The target is a fascin domain-containing protein from Priestia megaterium.

Target sequence: MDINPYYYQNYYQRANQVAIRTTNGVYVSAETSGQLVANRGRIGPWETFTLVSSPLGGTAFRSYHGLYICAESAGADALVANRNWIGPWETFSLIPLPEKGPNYYAIKAVNGNFVSAEAGGGTQLKANRGWVGPWETFELVPL

Starting minibinder: DARRIRRLFREYKRALKAADFKRARKIQGELIKEFEKAGYSEEEVEEILLQLSRLMLKFILEDIRRRAQ

The two are predicted to dock like this:
Amino acid sequence: MDINPYYYQNYYQRANQVAIRTTNGVYVSAETSGQLVANRGRIGPWETFTLVSSPLGGTAFRSYHGLYICAESAGADALVANRNWIGPWETFSLIPLPEKGPNYYAIKAVNGNFVSAEAGGGTQLKANRGWVGPWETFELVPL
Amino acid sequence: DARRIRRLFREYKRALKAADFKRARKIQGELIKEFEKAGYSEEEVEEILLQLSRLMLKFILEDIRRRAQ
Repeated sequence: MDINPYYYQNYYQRANQVAIRTTNGVYVSAETSGQLVANRGRIGPWETFTLVSSPLGGTAFRSYHGLYICAESAGADALVANRNWIGPWETFSLIPLPEKGPNYYAIKAVNGNFVSAEAGGGTQLKANRGWVGPWETFELVPL
Repeated sequence: DARRIRRLFREYKRALKAADFKRARKIQGELIKEFEKAGYSEEEVEEILLQLSRLMLKFILEDIRRRAQ
């Protein structure tokens, strides 16, 4: 597709799209049900997230399906991509981890805990850690 | 109508004070739907949502601070 050089407005809404990669090299996927799973070996549409500035200060993640990642019960329950607006449960702090390299972050939910992919991958993510170890380290892979 | 909106605001505040944030989240959604039914513009509804969310965030942070002590 040829890009018309006069259409700066066409690029205005191409915000930062990323895949979310765990330390075990798997990607977070948003299923059509809203369930988030950290077990995919490749980047398809369901592994693509758009970073959106939260009006509360911080970052929201919009899935391919147009729904925001939510730390249910402020992070006490598994993360799901099921909200069509950004409130406190959909607002995260991205904490750079420069010692790991560019694009590496810890992801903090509103409850003050870090998002964790247990054992570096699996079926669920939860914001249930008070520290950042390997399971709380994510690479936000630019797309 | 106005009576339902006022009741929902009271219930929202009560839920926040009780740290019942699941209930507060549900009431927030109901309030937004009521404002849409009352003919508020999309811009007005987004501003209302922001104010409700700022209030909820305040109570969440206070609850976290209390539990940390």

Every structure and outcome here comes from computational prediction, and none has been measured in an assay.

## Step 1: R25F

Binder R25, in helix 2, rests against target W89, close to the like charge of target R83. Against the starting design, R25F is predicted to bind far more weakly. The variant has no reliable placement on the target. Phenylalanine removes a possible repulsion, but the arginine's polar end apparently matters more. The starting design remains the parent.

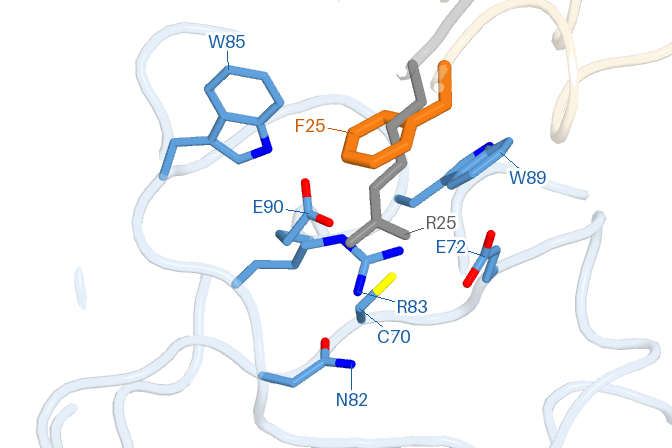
R25F among target E72, R83, W85, W89 and E90, with the old side chain gray, the new one orange and target residues blue. Here and below, any dashes link polar atoms that lie close in one sampled model; the description keeps to bonds found in a majority of the models.

## Step 2: L57W

Binder L57, in helix 3, lies against target P88. Set against the parent, the L57W variant is far inferior in predicted binding. No dependable complex emerges, perhaps because an indole is too large for the space leucine fills beside the proline.

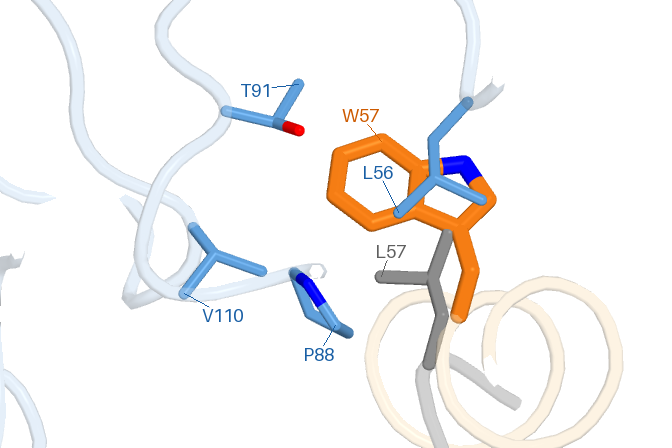
L57W near target L56, P88, T91 and V110.

## Step 3: I64F

Farther along helix 3, binder I64 touches target N111. In the I64F variant, predicted recognition of the target is intact. The ring keeps N111 and reaches target G112, while binder K22 and L57 pick up target E72 and V110, respectively. These extra contacts bring no clear benefit, and the mutation is not kept.

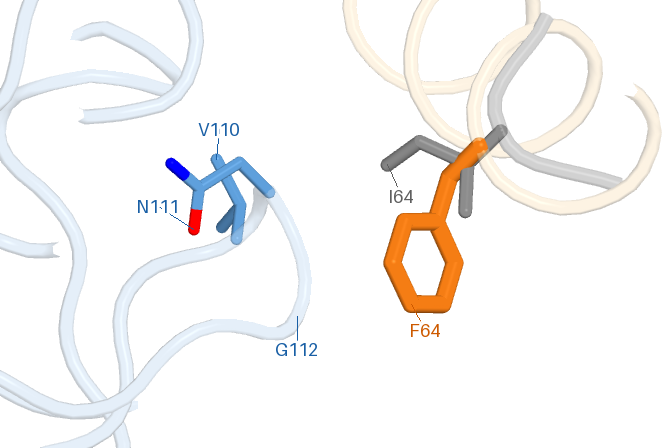
I64F beside target V110, N111 and G112.

## Step 4: V45I

Binder V45, in helix 3, makes no consistent contact with the target. For predicted binding, V45I is beneficial. The isoleucine reaches target Y7, suggesting that one more carbon closes a gap to the ring. Helix 2 also gains: binder F21 meets target W89, K22 meets target E72, and R25 hydrogen-bonds to the backbone of target W85. This variant becomes the parent.

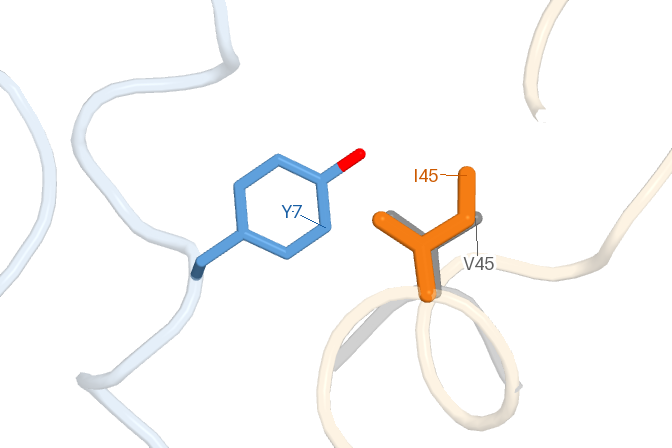
V45I and target Y7, with the old binder superimposed on the new pose.

## Step 5: I60S

In the parent, binder I60 on helix 3 contacts target P88 and V110. Predicted binding of I60S is much weaker, and the complex becomes uncertain. A small, polar serine probably cannot cover these two nonpolar side chains as isoleucine does.

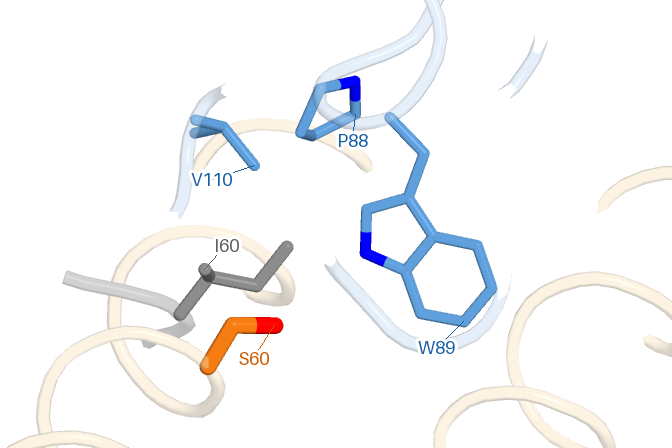
I60S near target P88, W89 and V110.

## Step 6: I64L

I64L moves the branch point of the binder side chain that touches target N111. The variant is indistinguishable from the parent in modelled binding. Leucine makes the same contact, so with phenylalanine also tolerated, this position seems indifferent to the exact hydrophobic shape. The parent keeps I64.

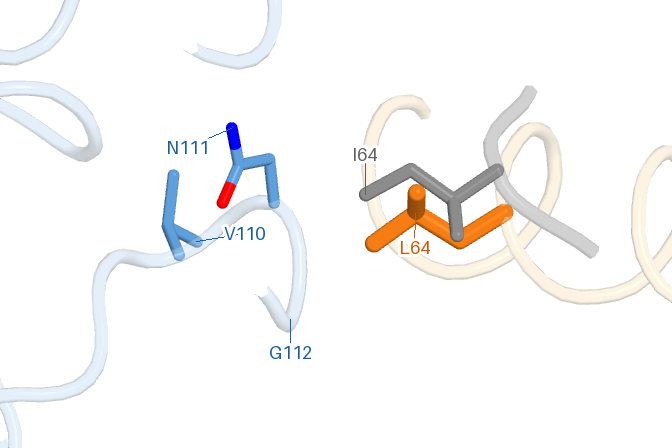
I64L beside target V110, N111 and G112.

## Step 7: I60Y

I60Y puts an aromatic ring where binder I60 meets target P88 and V110. Predicted recognition of the target is far poorer, with no trustworthy pose. Since serine also fares badly, the site appears to need a medium-sized aliphatic side chain, and tyrosine probably crowds it.

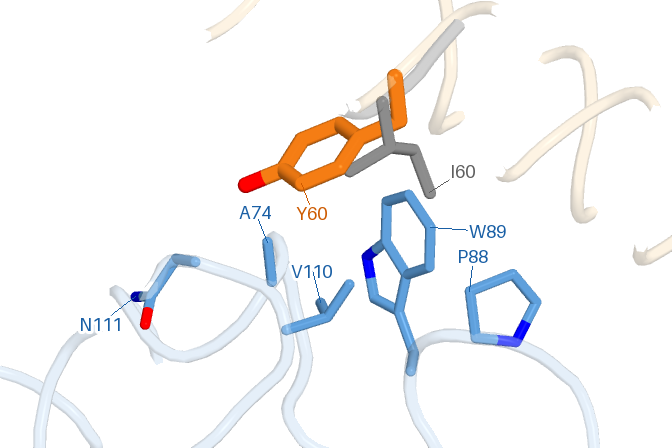
I60Y among target A74, P88, W89, V110 and N111.

## Step 8: L61Y

Binder L61, in helix 3, only grazes target V110. L61Y is harmful to predicted binding. The tyrosine makes fuller contact with V110, but binder R25 and Q28 lose their hydrogen bonds to target W85, and binder I32 leaves target I3. The larger ring may shift the binder, trading a local gain for losses along helix 2.

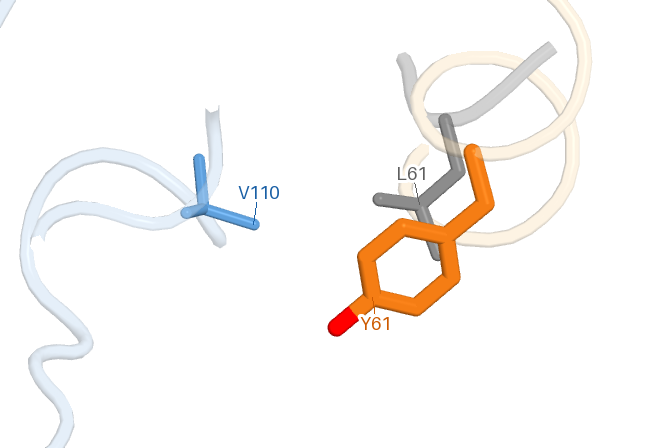
L61Y next to target V110.

## Step 9: R25Y

In the current parent, binder R25 lies against target W85 and W89, hydrogen-bonds to the W85 backbone and forms a salt bridge with target E90, despite the nearby R83. R25Y is expected to bind much more weakly.

The tyrosine looks well engaged, touching target W85, P88, W89 and E90 and hydrogen-bonding to E90 and the W89 backbone. Yet the salt bridge and the W85 backbone bond are gone, as are binder K22's contact with target E72, Q28's bond to target W85 and M56's contact with target W89. A neutral ring seems unable to replace arginine here, even with a hydroxyl.

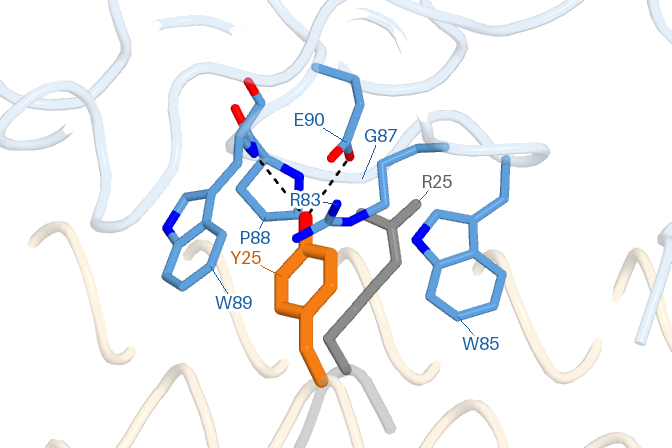
R25Y among target R83, W85, G87, P88, W89 and E90.

## Step 10: I32F

Binder I32, in helix 2, touches target I3 and W85. The I32F variant proves far inferior to the parent in computed binding. The ring contacts target M1, D2 and I3 but leaves W85. Binder R25 and Q28 lose their hydrogen bonds to that tryptophan, and K22 its packing against target E72. The added bulk probably pushes helix 2 out of position.

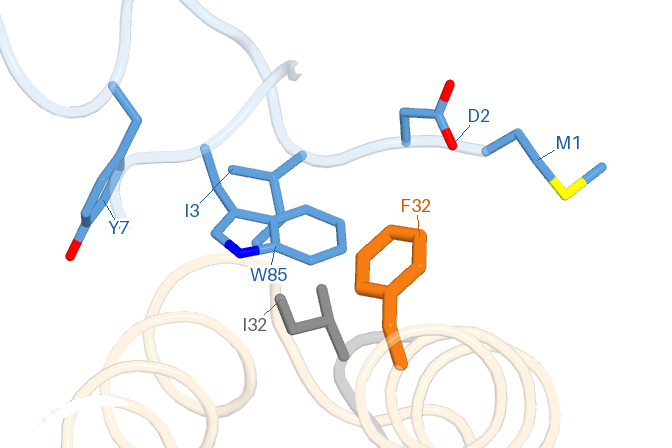
I32F near target M1, D2, I3, Y7 and W85.

## Step 11: K22E

Binder K22, in helix 2, lies against target E72 and W89, forming a salt bridge with E72 and a hydrogen bond to target S73. With K22E, predicted recognition is much poorer, and the binder cannot be placed with confidence. Reversing the charge presumably turns attraction to E72 into repulsion.

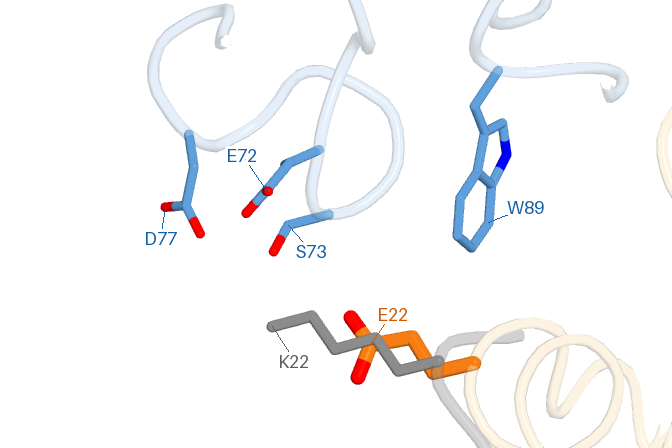
K22E near target E72, S73, D77 and W89.

## Step 12: R25K

R25K keeps a positive charge at the binder position that engages target W85, W89 and E90. The mutation is detrimental to predicted binding. The binder adopts a different pose, in which the lysine has no lasting target contact. Charge alone is apparently insufficient. All three replacements point to arginine's flat guanidinium, which can pair with a carboxylate, donate to a backbone carbonyl and lie against a tryptophan.

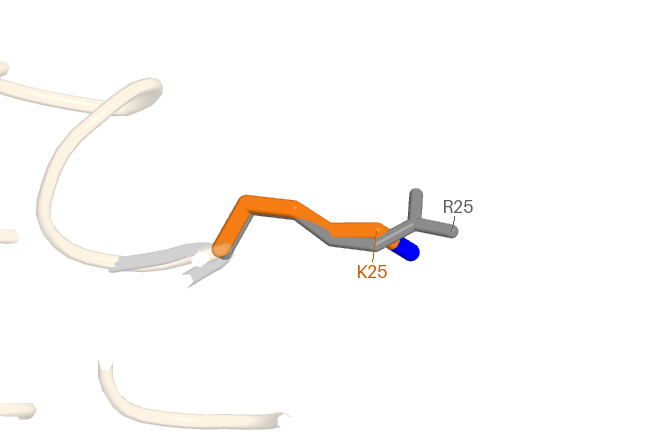
R25K, with the old binder superimposed on the new pose and no target residue near enough to show.

## Step 13: K26E

Binder K26 follows R25 in helix 2 but has no regular contact with the target. K26E and the parent are about equivalent in predicted binding. The glutamate is likewise unengaged, and binder F21's contact with target W89 drops out at no evident cost. Unlike position 22, this one has no charged partner on the target, which likely explains the tolerance. K26 is retained.

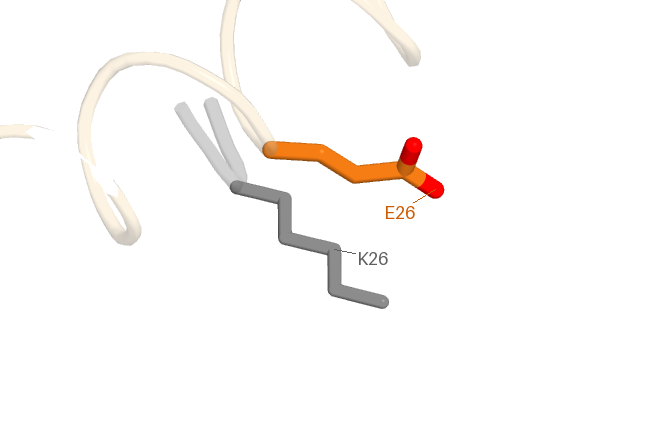
K26E, with no target residue close enough to be drawn.

## Step 14: E42W

Binder E42, in helix 3, hydrogen-bonds to target N4 and touches target Y7. The E42W variant is inferior to the parent in predicted binding. Tryptophan keeps neither contact, and helix 2 again loses its bonds to target W85 and K22's packing against target E72. This spot seems better suited to a smaller, polar side chain.

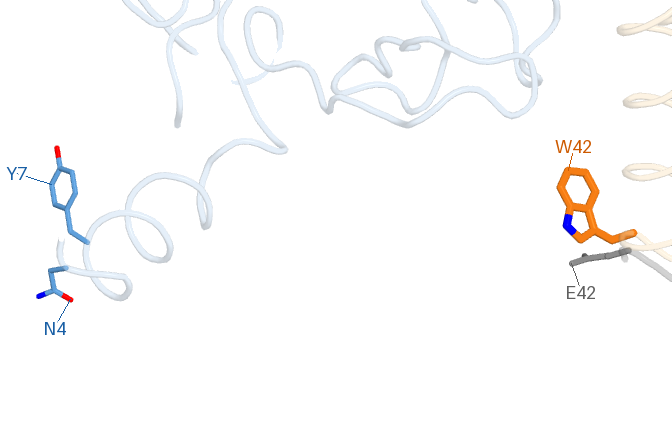
E42W near target N4 and Y7.

## Step 15: F21W

Binder F21, in helix 2, sits against target W89. In the F21W variant, modelled recognition is far poorer, and no convincing pose is found. The contact itself lapsed harmlessly in step 13, so the trouble may be accommodating the larger ring.

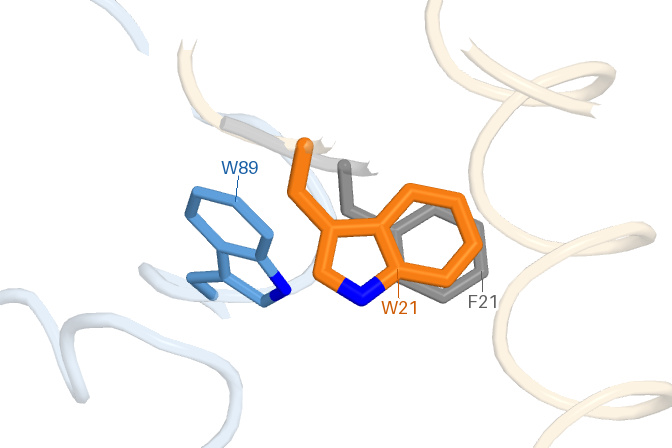
F21W beside target W89.

## Step 16: S53N

Binder S53, in helix 3, touches target L56. S53N benefits predicted binding. Asparagine keeps L56, adds target G87 and P88, and hydrogen-bonds to the backbone of target I86. Its amide evidently reaches a main-chain partner that serine does not. That seems to outweigh the loss of binder I32's contact with target I3, and of those from binder I45 and E46 to target Y7. The new parent is V45I+S53N.

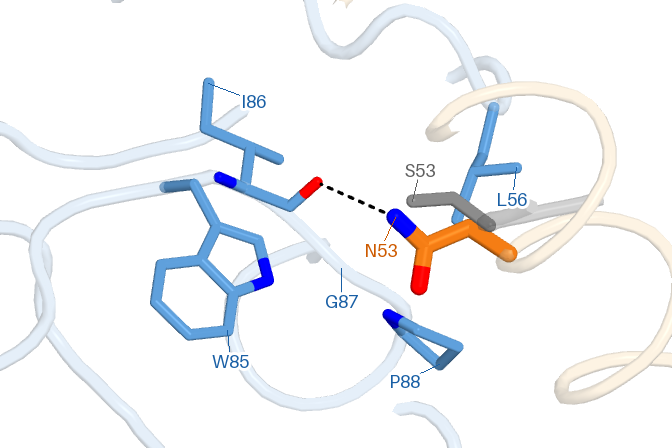
S53N among target L56, W85, I86, G87 and P88.

## Step 17: E46A

In this parent, binder E46 on helix 3 has no persistent target contact. Predicted binding of E46A is about the same as the parent's. Alanine makes no consistent contact either, so trimming the side chain probably removes little of value. E46 stays.

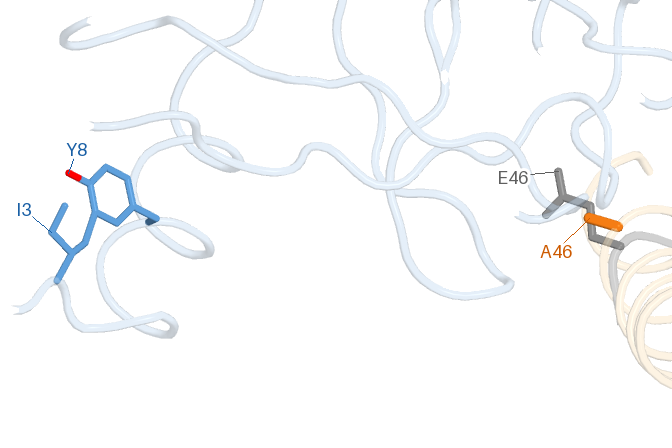
E46A near target I3 and Y8.

## Step 18: L49H

Binder L49, in helix 3, rests against target W85. Compared with the parent, the L49H variant is far inferior in predicted binding. Histidine still touches W85, but binder Q28 loses its hydrogen bond to that residue and binder I32 its contact with it. A polar, rigid ring probably disturbs the close fit that leucine allows around the indole.

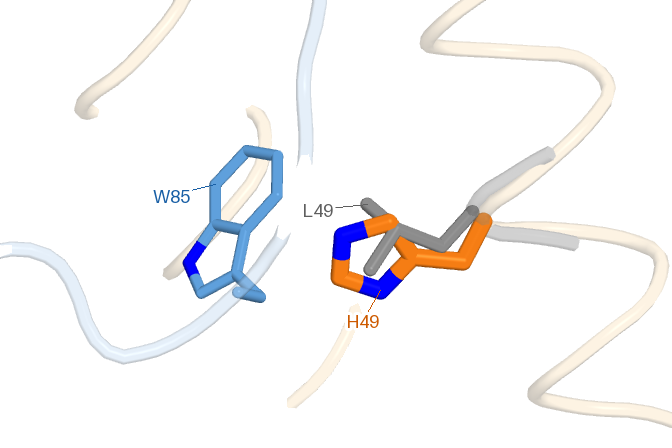
L49H against target W85.

## Step 19: E42N

Binder E42, which earlier engaged target N4 and Y7, holds neither consistently in the current parent. In the E42N variant, predicted recognition is better. Asparagine restores the hydrogen bond to N4 and the contact with Y7. Binder I32 regains target I3, I45 returns to Y7, and binder E36 hydrogen-bonds to Y7. The shorter, neutral amide may let the target's N-terminal segment settle against both helices. The mutation is carried forward.

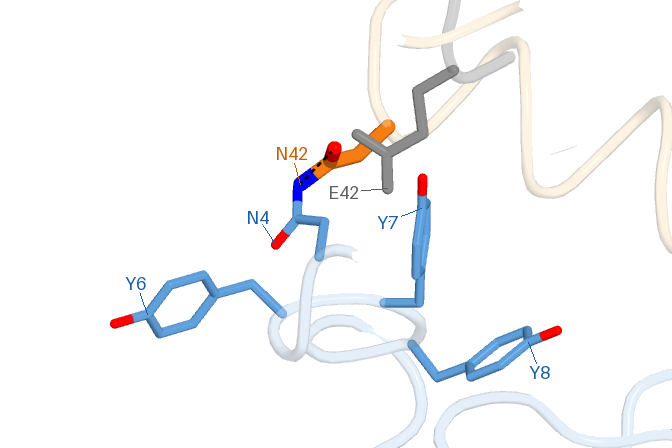
E42N among target N4, Y6, Y7 and Y8.

## The resulting design

The best design overall is E42N+V45I+S53N. It is predicted to bind far better than the start, with a confidently modelled interface.

Final sequence: DARRIRRLFREYKRALKAADFKRARKIQGELIKEFEKAGYSNEEIEEILLQLNRLMLKFILEDIRRRAQ

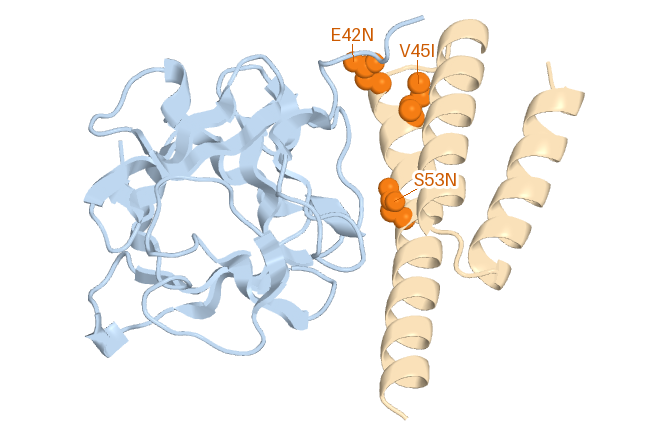
The final complex, with the target pale blue, the binder pale orange and the side chains changed from the start as orange spheres.

## What this target wants

The predictions favor a binder whose helices 2 and 3 close around the target's stretch from W85 to E90. On helix 2, they favor arginine at 25 for target W85, W89 and E90, a positive charge at 22 for target E72, and phenylalanine over tryptophan at 21. Binder Q28 was never varied, but its hydrogen bond to target W85 disappears in several variants with weaker predicted binding.

Medium-sized aliphatic side chains are preferred for the nonpolar contacts: binder I32 and L49 against target W85, L57 and I60 against target P88, and I45 against target Y7. Short amides suit the polar sites, with binder N53 reaching the target I86 backbone and N42 reaching target N4. Binder positions 26, 46 and 64 tolerate the replacements tried.

The predictions argue against a negative charge facing target E72, replacing binder R25 even with lysine, and polar side chains at 49 or 60. They also discourage added aromatic bulk, which is tolerated only at 64. Even when a new ring finds contacts of its own, it often does so while helix 2 loses its hold on target W85.